Scientist: An arginine sits beside two phenylalanines on a helix of our target, a bacterial BrnT family toxin, facing a 90-residue minibinder.

The target is: MFEWDSKKADSNEAKHGVSFEEASRAFFDPGGLDGEDLAHSLKEERRYRLAQSVAGNLLVIVYTIRSRGHEKTIRLISARPANHKEKTRYQDAED

The starting binder is: MSEREQVLLEYFRLRASEETGQLSPDIFAILKEEFRRQAGVVSQADLDELNREFAEFRRELAGKKPRSRKAVKAIQRRWFRKFLRRLRRQ

Modelled complex:
């Protein structure tokens, strides 16, 4: 299950041109790369994903995994198009 | 692309991720549950056809033994497009 704040999704789309609906589909990318920001370890709940949506757009997605009893959800925080270095990182991991 | 087509393509991609072992167990579990919620828009016949296509994809991987993620993704992309074209003719 995916969840997000609707006002944050609207502002993110206005700013970056990326809907959270599209961003959620990038989690199905088998080649997606996940990481943690160790420089912000005080909030280790945040992860990032570098992955292609079904439309083929390469995105950088900030998310967290939330637990509610035995169920887990992916909470989307932000999403934007990948920059040049991130595109190169994605391509290098494919090789 | 229709909701049915999107759900089937996402399921194919999920199965591909399971085969390669590249998705964390937490994320994989969430995506399986997401598919289960959306499964009502697809038929058993759709799933049977997808599973037949996926079996052929697996056989090609086993036969060619690709050595890079790029080579694996190229094969996956070809099978995704083949499945999508067949689905749209039905």
């Amino acid at each position: 299950m995916f969840e997000w704040d609707s006002k944050k999704a609207d502002s993110n789309e206005a700013k970056h041109g990326v809907s959270f609906e599209e961003a959620s589909r990038a989690f199905f990318d088998p080649g997606g790369l996940d990481g943690e920001d160790l420089a912000h370890s005080l909030k280790e709940e945040r992860r990032y994903r570098l992955a292609q949506s079904v439309a083929g757009n390469l995105l950088v997605i900030v998310y967290t995994i939330r637990s509610r009893g035995h169920e887990k959800t992916i909470r989307l925080i932000s999403a934007r198009p990948a920059n040049h270095k991130e595109k190169t990182r994605y391509q290098d991991a494919e090789d | 692309m229709s909701e049915r087509e999107q759900v089937l393509l996402e399921y194919f991609r999920l199965r591909a991720s399971e085969e390669t072992g590249q998705l964390s167990p937490d994320i994989f579990a969430i995506l399986k549950e997401e598919f289960r919620r959306q499964a009502g828009v697809v038929s058993q016949a759709d799933l049977d056809e997808l599973n037949r296509e996926f079996a052929e994809f697996r056989r090609e991987l086993a036969g060619k033994k690709p050595r890079s993620r790029k080579a694996v993704k190229a094969i996956q992309r070809r099978w995704f497009r083949k499945f999508l074209r067949r689905l749209r003719r039905q």

Colleague: All structures and binding effects here are computed, with none checked by experiment.

Scientist: In the binder's second helix, D26 grazes target R47, I65 and K72, and R37 rests on target M1. Is D to K at position 26, with R to M at 37, expected to increase affinity?

Colleague: No; a decrease is expected. No reliable complex emerges. Either mutation could be responsible.

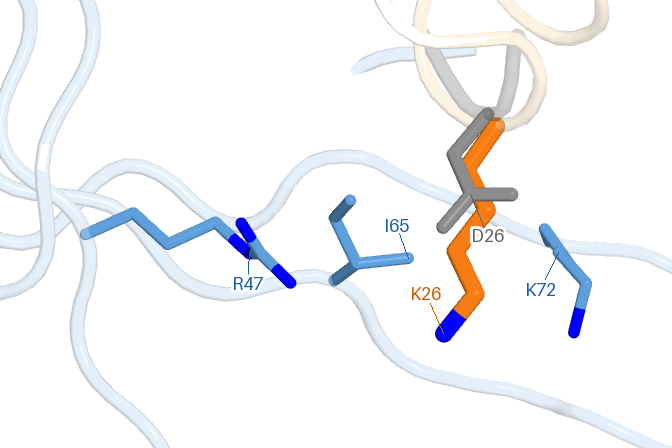
D to K at position 26, with the old side chain gray, the new orange, and target R47, I65 and K72 blue. These views use one predicted model apiece and draw its polar contacts as dashes; the text counts only contacts that most of the models share.

Scientist: First-helix E10 forms a salt bridge with target R25 and touches F28; loop residue S68 brushes target E94 and D95. Would E to Y at position 10, with S to N at 68, compromise the hold?

Colleague: Yes, that is predicted. The binder's placement becomes uncertain, possibly because tyrosine cannot replace the charge pair.

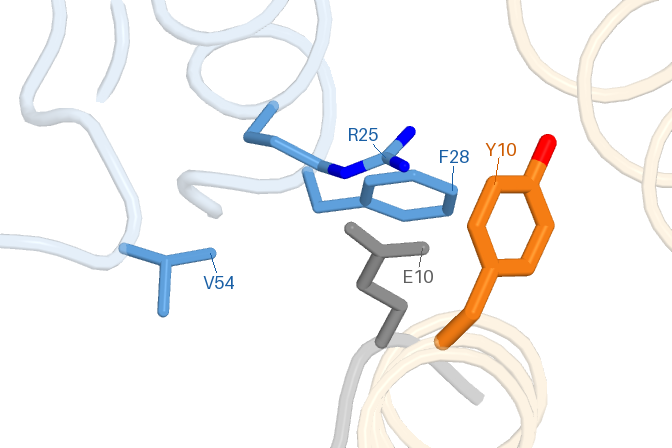
E to Y at position 10, with target R25, F28 and V54.

Scientist: Second-helix I30 nestles among target M1, I65, K72, T73 and I74. Explain what I to R at position 30 does.

Colleague: It greatly impairs predicted binding, leaving no dependable pose. This largely nonpolar patch probably resists burying a long, charged side chain.

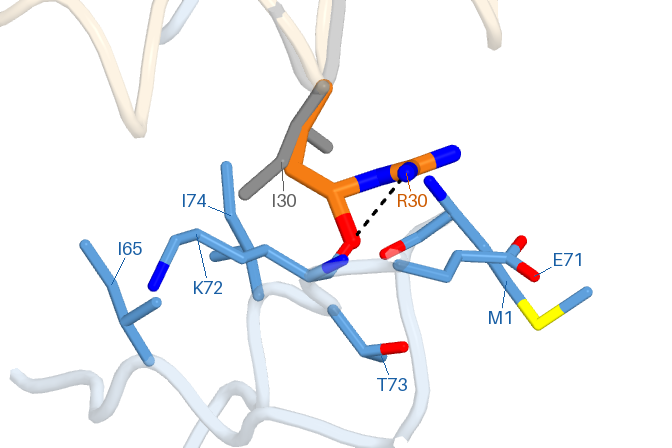
I to R at position 30, with target M1, I65, K72 and I74.

Scientist: Binder E34 touches target F2 and pairs with R25; fourth-helix K70 makes a backbone hydrogen bond with target E94. Would ordering E to D at position 34, with K to R at 70, give me a better binder?

Colleague: Yes, a better one is predicted, and it becomes the working design. Binder D34 keeps both contacts, while R70 adds salt bridges to target E94 and D95. Arginine may suit that acidic tail, though neither mutation is isolated.

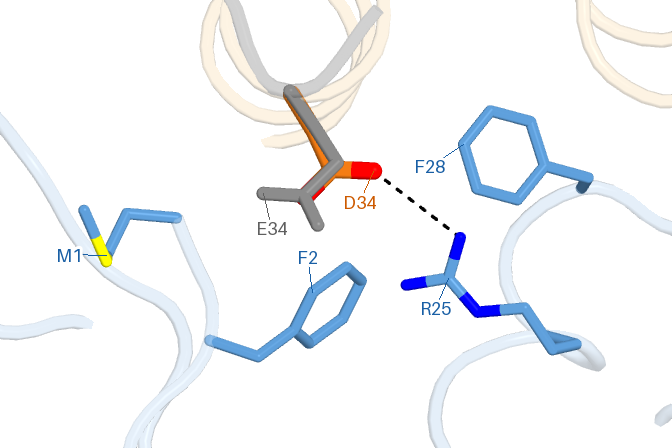
E to D at position 34, with target F2 and R25.

Scientist: Binder D26 now pairs with target R47, and Q38 skims target R25. Is the mutant with D to E at position 26 and Q to R at 38 stronger?

Colleague: Yes, it is predicted to be stronger, and both carry forward. The longer E26 also bridges to target K72 and meets I65. Binder R38 sits near the similarly charged target R25. Which mutation helps is unresolved.

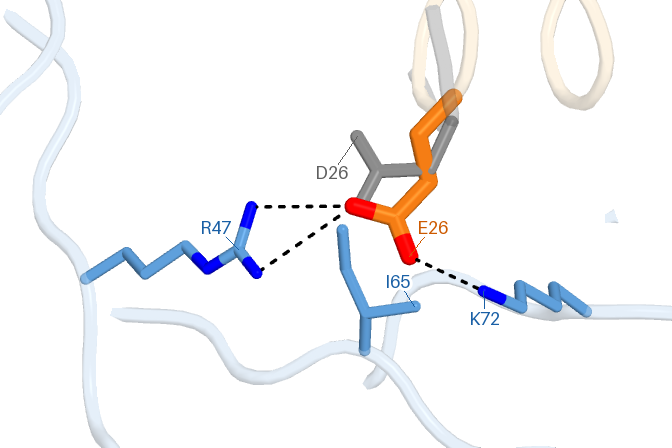
D to E at position 26, with target R47, I65 and K72.

Scientist: Binder L31 lies against target F2, F27 and F28, while R70 holds target E94 and D95. Is L to F at position 31, with R to K at 70, expected to increase affinity?

Colleague: No; a large decrease is expected, without a trustworthy pose. Phenylalanine may crowd the aromatic cluster, and losing arginine may add to the cost.

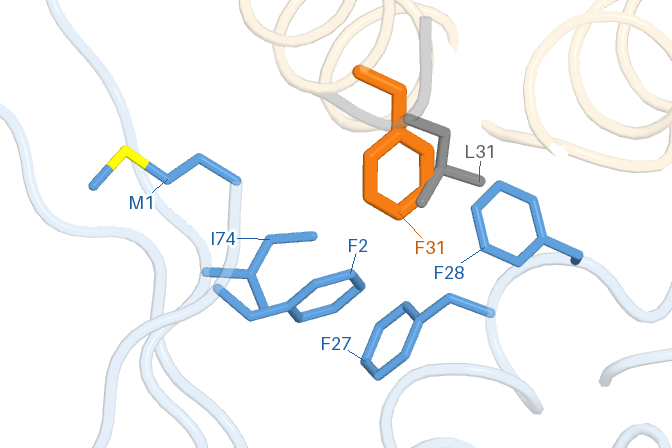
L to F at position 31, with target F2, F27 and F28.

Scientist: Binder E26 bridges to target R47 and K72. Would E to R at position 26 compromise the hold?

Colleague: Unlikely; the predicted hold stays about the same. R26 loses both bridges but still touches target I65, so those charge pairs seem dispensable. The working design keeps E26.

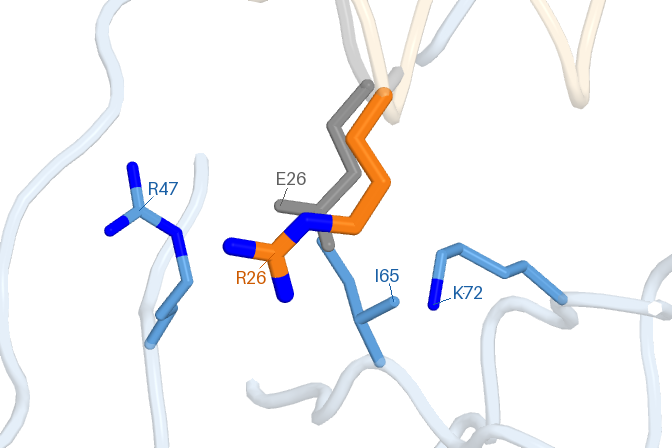
E to R at position 26, with target R47, I65 and K72.

Scientist: Binder R13 contacts target F28 and P30, and binder Q76 just reaches that proline. Explain what R to Y at position 13, with Q to N at 76, does.

Colleague: It leaves predicted binding essentially unchanged, and neither is kept. Both replacements preserve their contacts, which may explain the tolerance.

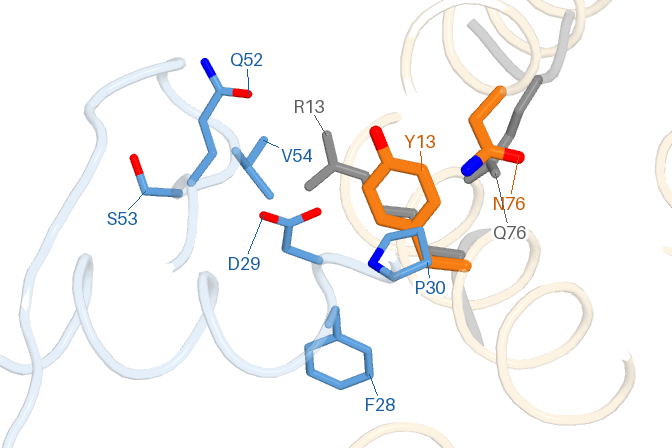
R to Y at position 13 and Q to N at 76, with target F28 and P30.

Scientist: Binder E10 pairs with target R25, and I30 touches target M1, K72, T73 and I74. Would ordering E to Q at position 10, with I to L at 30, give me a better binder?

Colleague: No, a far worse one is predicted. Neutral Q10 loses the salt bridge, and L30 trades packing against target M1 and T73 for I65. Both charge and shape could matter.

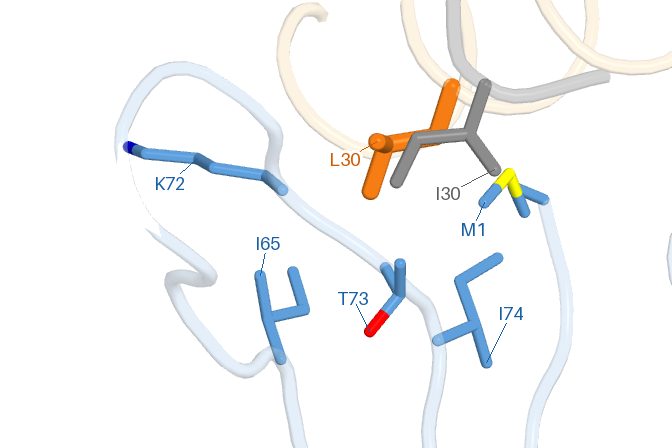
I to L at position 30, with target M1, I65, T73 and I74.

Scientist: Binder S17 grazes target P30, and R38 neighbors target R25. Is the mutant with S to A at position 17 and R to K at 38 stronger?

Colleague: No, it is predicted to be weaker. A17 has no lasting contact, and K38 still faces a like charge. Binder R13, E26 and I30 each lose some packing, perhaps reflecting a shifted fit.

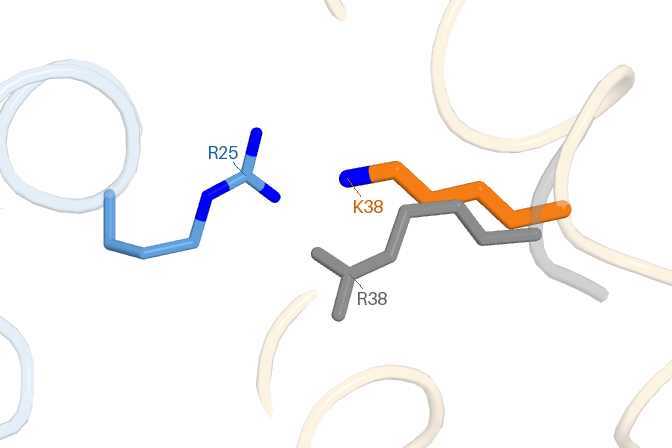
R to K at position 38, with target R25.

Scientist: Binder I27 leans on target Y63; fourth-helix A71 has no regular partner. Is I to H at position 27, with A to L at 71, expected to increase affinity?

Colleague: Yes, an increase is expected, and both join the working design. H27 hydrogen-bonds to target Y63 and touches target D34, so a polar ring may suit this spot. L71 makes no steady contact but could contribute indirectly.

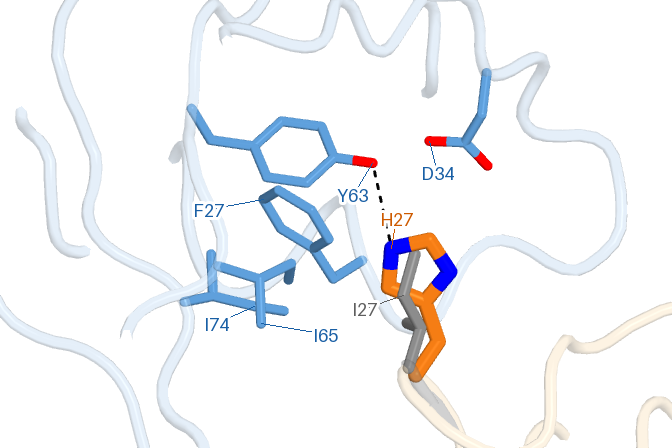
I to H at position 27, with target D34 and Y63.

Scientist: Binder R38 still sits near target R25. Would R to A at position 38 compromise the hold?

Colleague: Yes, severely, according to the prediction. A38 has no stable contact, and binder R13 leaves target P30. Removing a repulsion would ordinarily help, so the contacts don't readily explain this.

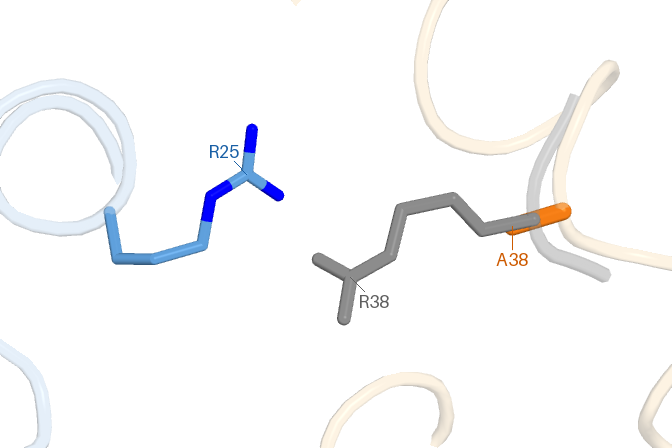
R to A at position 38, with target R25.

Scientist: Binder E10 engages target R25 and F28, while Q76 brushes target P30. Explain what E to N at position 10, with Q to M at 76, does.

Colleague: It impairs predicted binding. N10 keeps target F28 but loses the salt bridge, and M76 settles against target P30. The added packing apparently cannot make up for the missing charge.

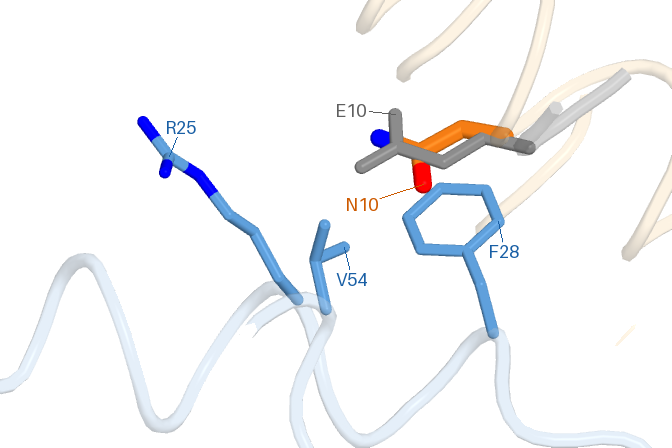
E to N at position 10, with target R25, F28 and V54.

Scientist: Near that same E10 bridge, binder R13 rests on target P30. Would ordering E to R at position 10, with R to N at 13, give me a better binder?

Colleague: No, a much worse one is expected. N13 hydrogen-bonds to the backbone of target F28. R10 puts positive charge beside target R25, which also loses its bridge to binder D34. Leaving that arginine without either acid is a plausible cause.

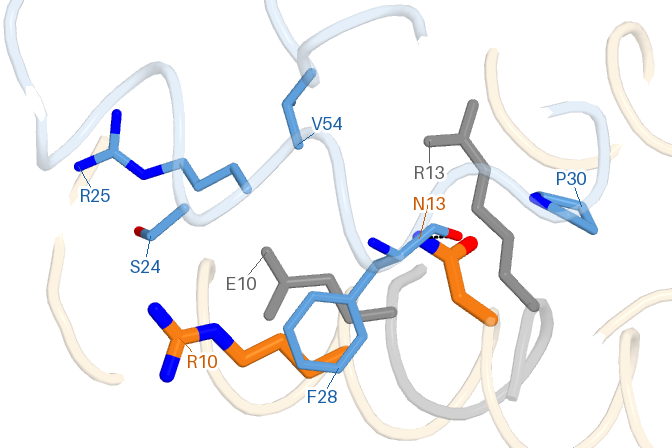
E to R at position 10 and R to N at 13, with target R25, F28 and P30.

Scientist: L23, in a binder loop, has no consistent target contact. Is the mutant with L to I at position 23 stronger?

Colleague: Yes, it is predicted to be stronger, and it is kept. I23 also lacks a partner, but binder L14 now meets target F28. The branch nearer the backbone may reshape the loop and reposition the first helix.

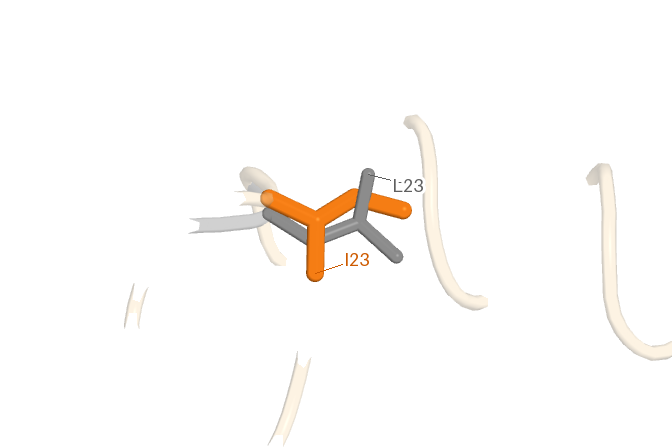
L to I at position 23, with no target residue close enough to draw.

Scientist: Binder Q22 skims target P30, and binder K32 has no steady partner. Is Q to N at position 22, with K to Q at 32, expected to increase affinity?

Colleague: No; no change is expected, and neither is adopted. Both replacements remain peripheral, which probably explains it.

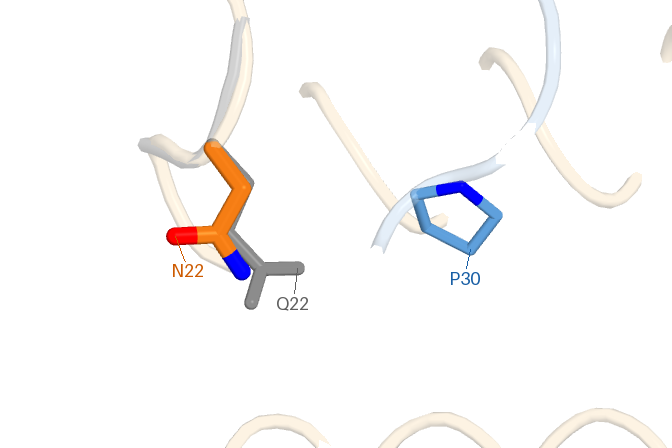
Q to N at position 22, with target P30.

Scientist: Binder D34 touches target F2 and bridges to R25, while binder Q22 still skims target P30. Would Q to M at position 22, with D to F at 34, compromise the hold?

Colleague: Yes, a looser hold is predicted. M22 meets target P30, and F34 spreads across target M1, F2, R25 and F28. However, the bridge to R25 disappears, as does binder R70's to target D95. Those losses may outweigh the extra packing.

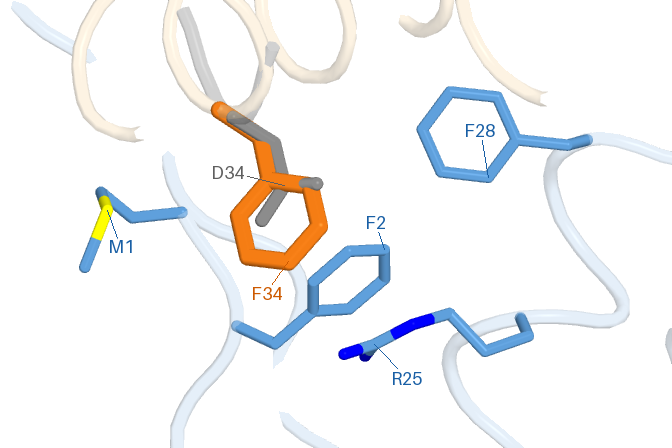
D to F at position 34, with target M1, F2, R25 and F28.

Scientist: Binder E10 pairs with target R25, and R37 now pairs with target E71. Explain what E to Y at position 10, with R to L at 37, does.

Colleague: It sharply impairs predicted binding. Y10 hydrogen-bonds to target R25 and touches F28 and V54, while L37 meets target M1. These contacts seem poor substitutes for the lost salt bridges.

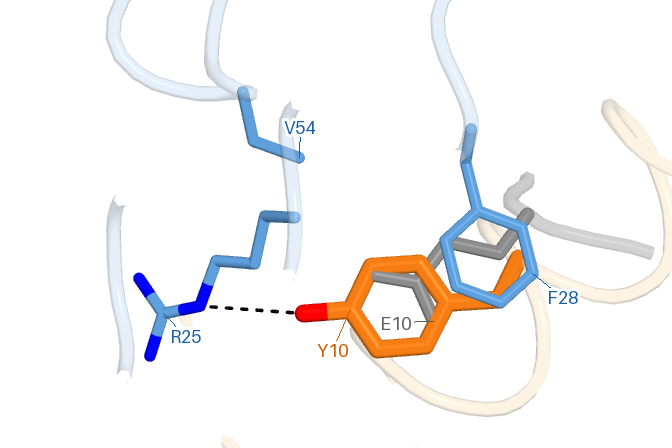
E to Y at position 10, with target R25, F28 and V54.

Scientist: Which design comes out best overall?

Colleague: The working design carrying I23, E26, H27, D34, R38, R70 and L71. It has a confidently modeled interface and is predicted to bind far better than the start.

Its sequence is: MSEREQVLLEYFRLRASEETGQISPEHFAILKEDFRRRAGVVSQADLDELNREFAEFRRELAGKKPRSRRLVKAIQRRWFRKFLRRLRRQ

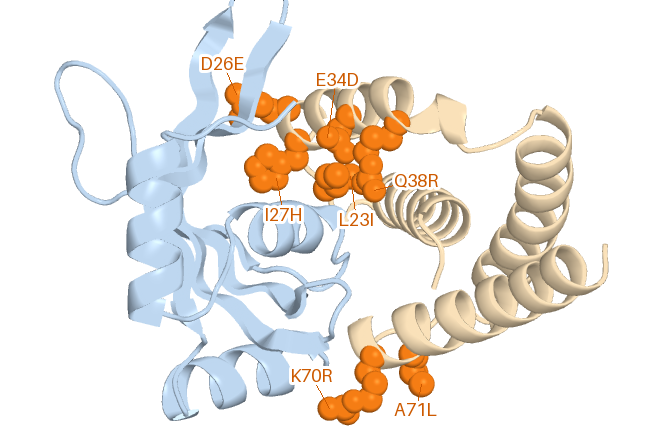
The final complex, with the target pale blue, the binder pale orange, and side chains that differ from the start as orange spheres.

Scientist: What does this target want from a binder?

Colleague: The predictions favor acids at binder positions 10 and 34 around target R25, isoleucine at 30 against target M1, I65 and I74, and leucine at 31 against the target's phenylalanines. They also favor designs with H27 bonding to target Y63, R37 pairing with target E71, and basic R70 and K73 facing target D29, E94 and D95. Much of this rests on paired mutations, and binder K73 is never varied. Single mutations support binder I23 and R38, though neither has an evident attractive contact, while position 26 tolerates either charge.

The predictions argue against charge at 30, extra bulk at 31, shortening R38, and giving up the salt bridges to target R25 for more packing.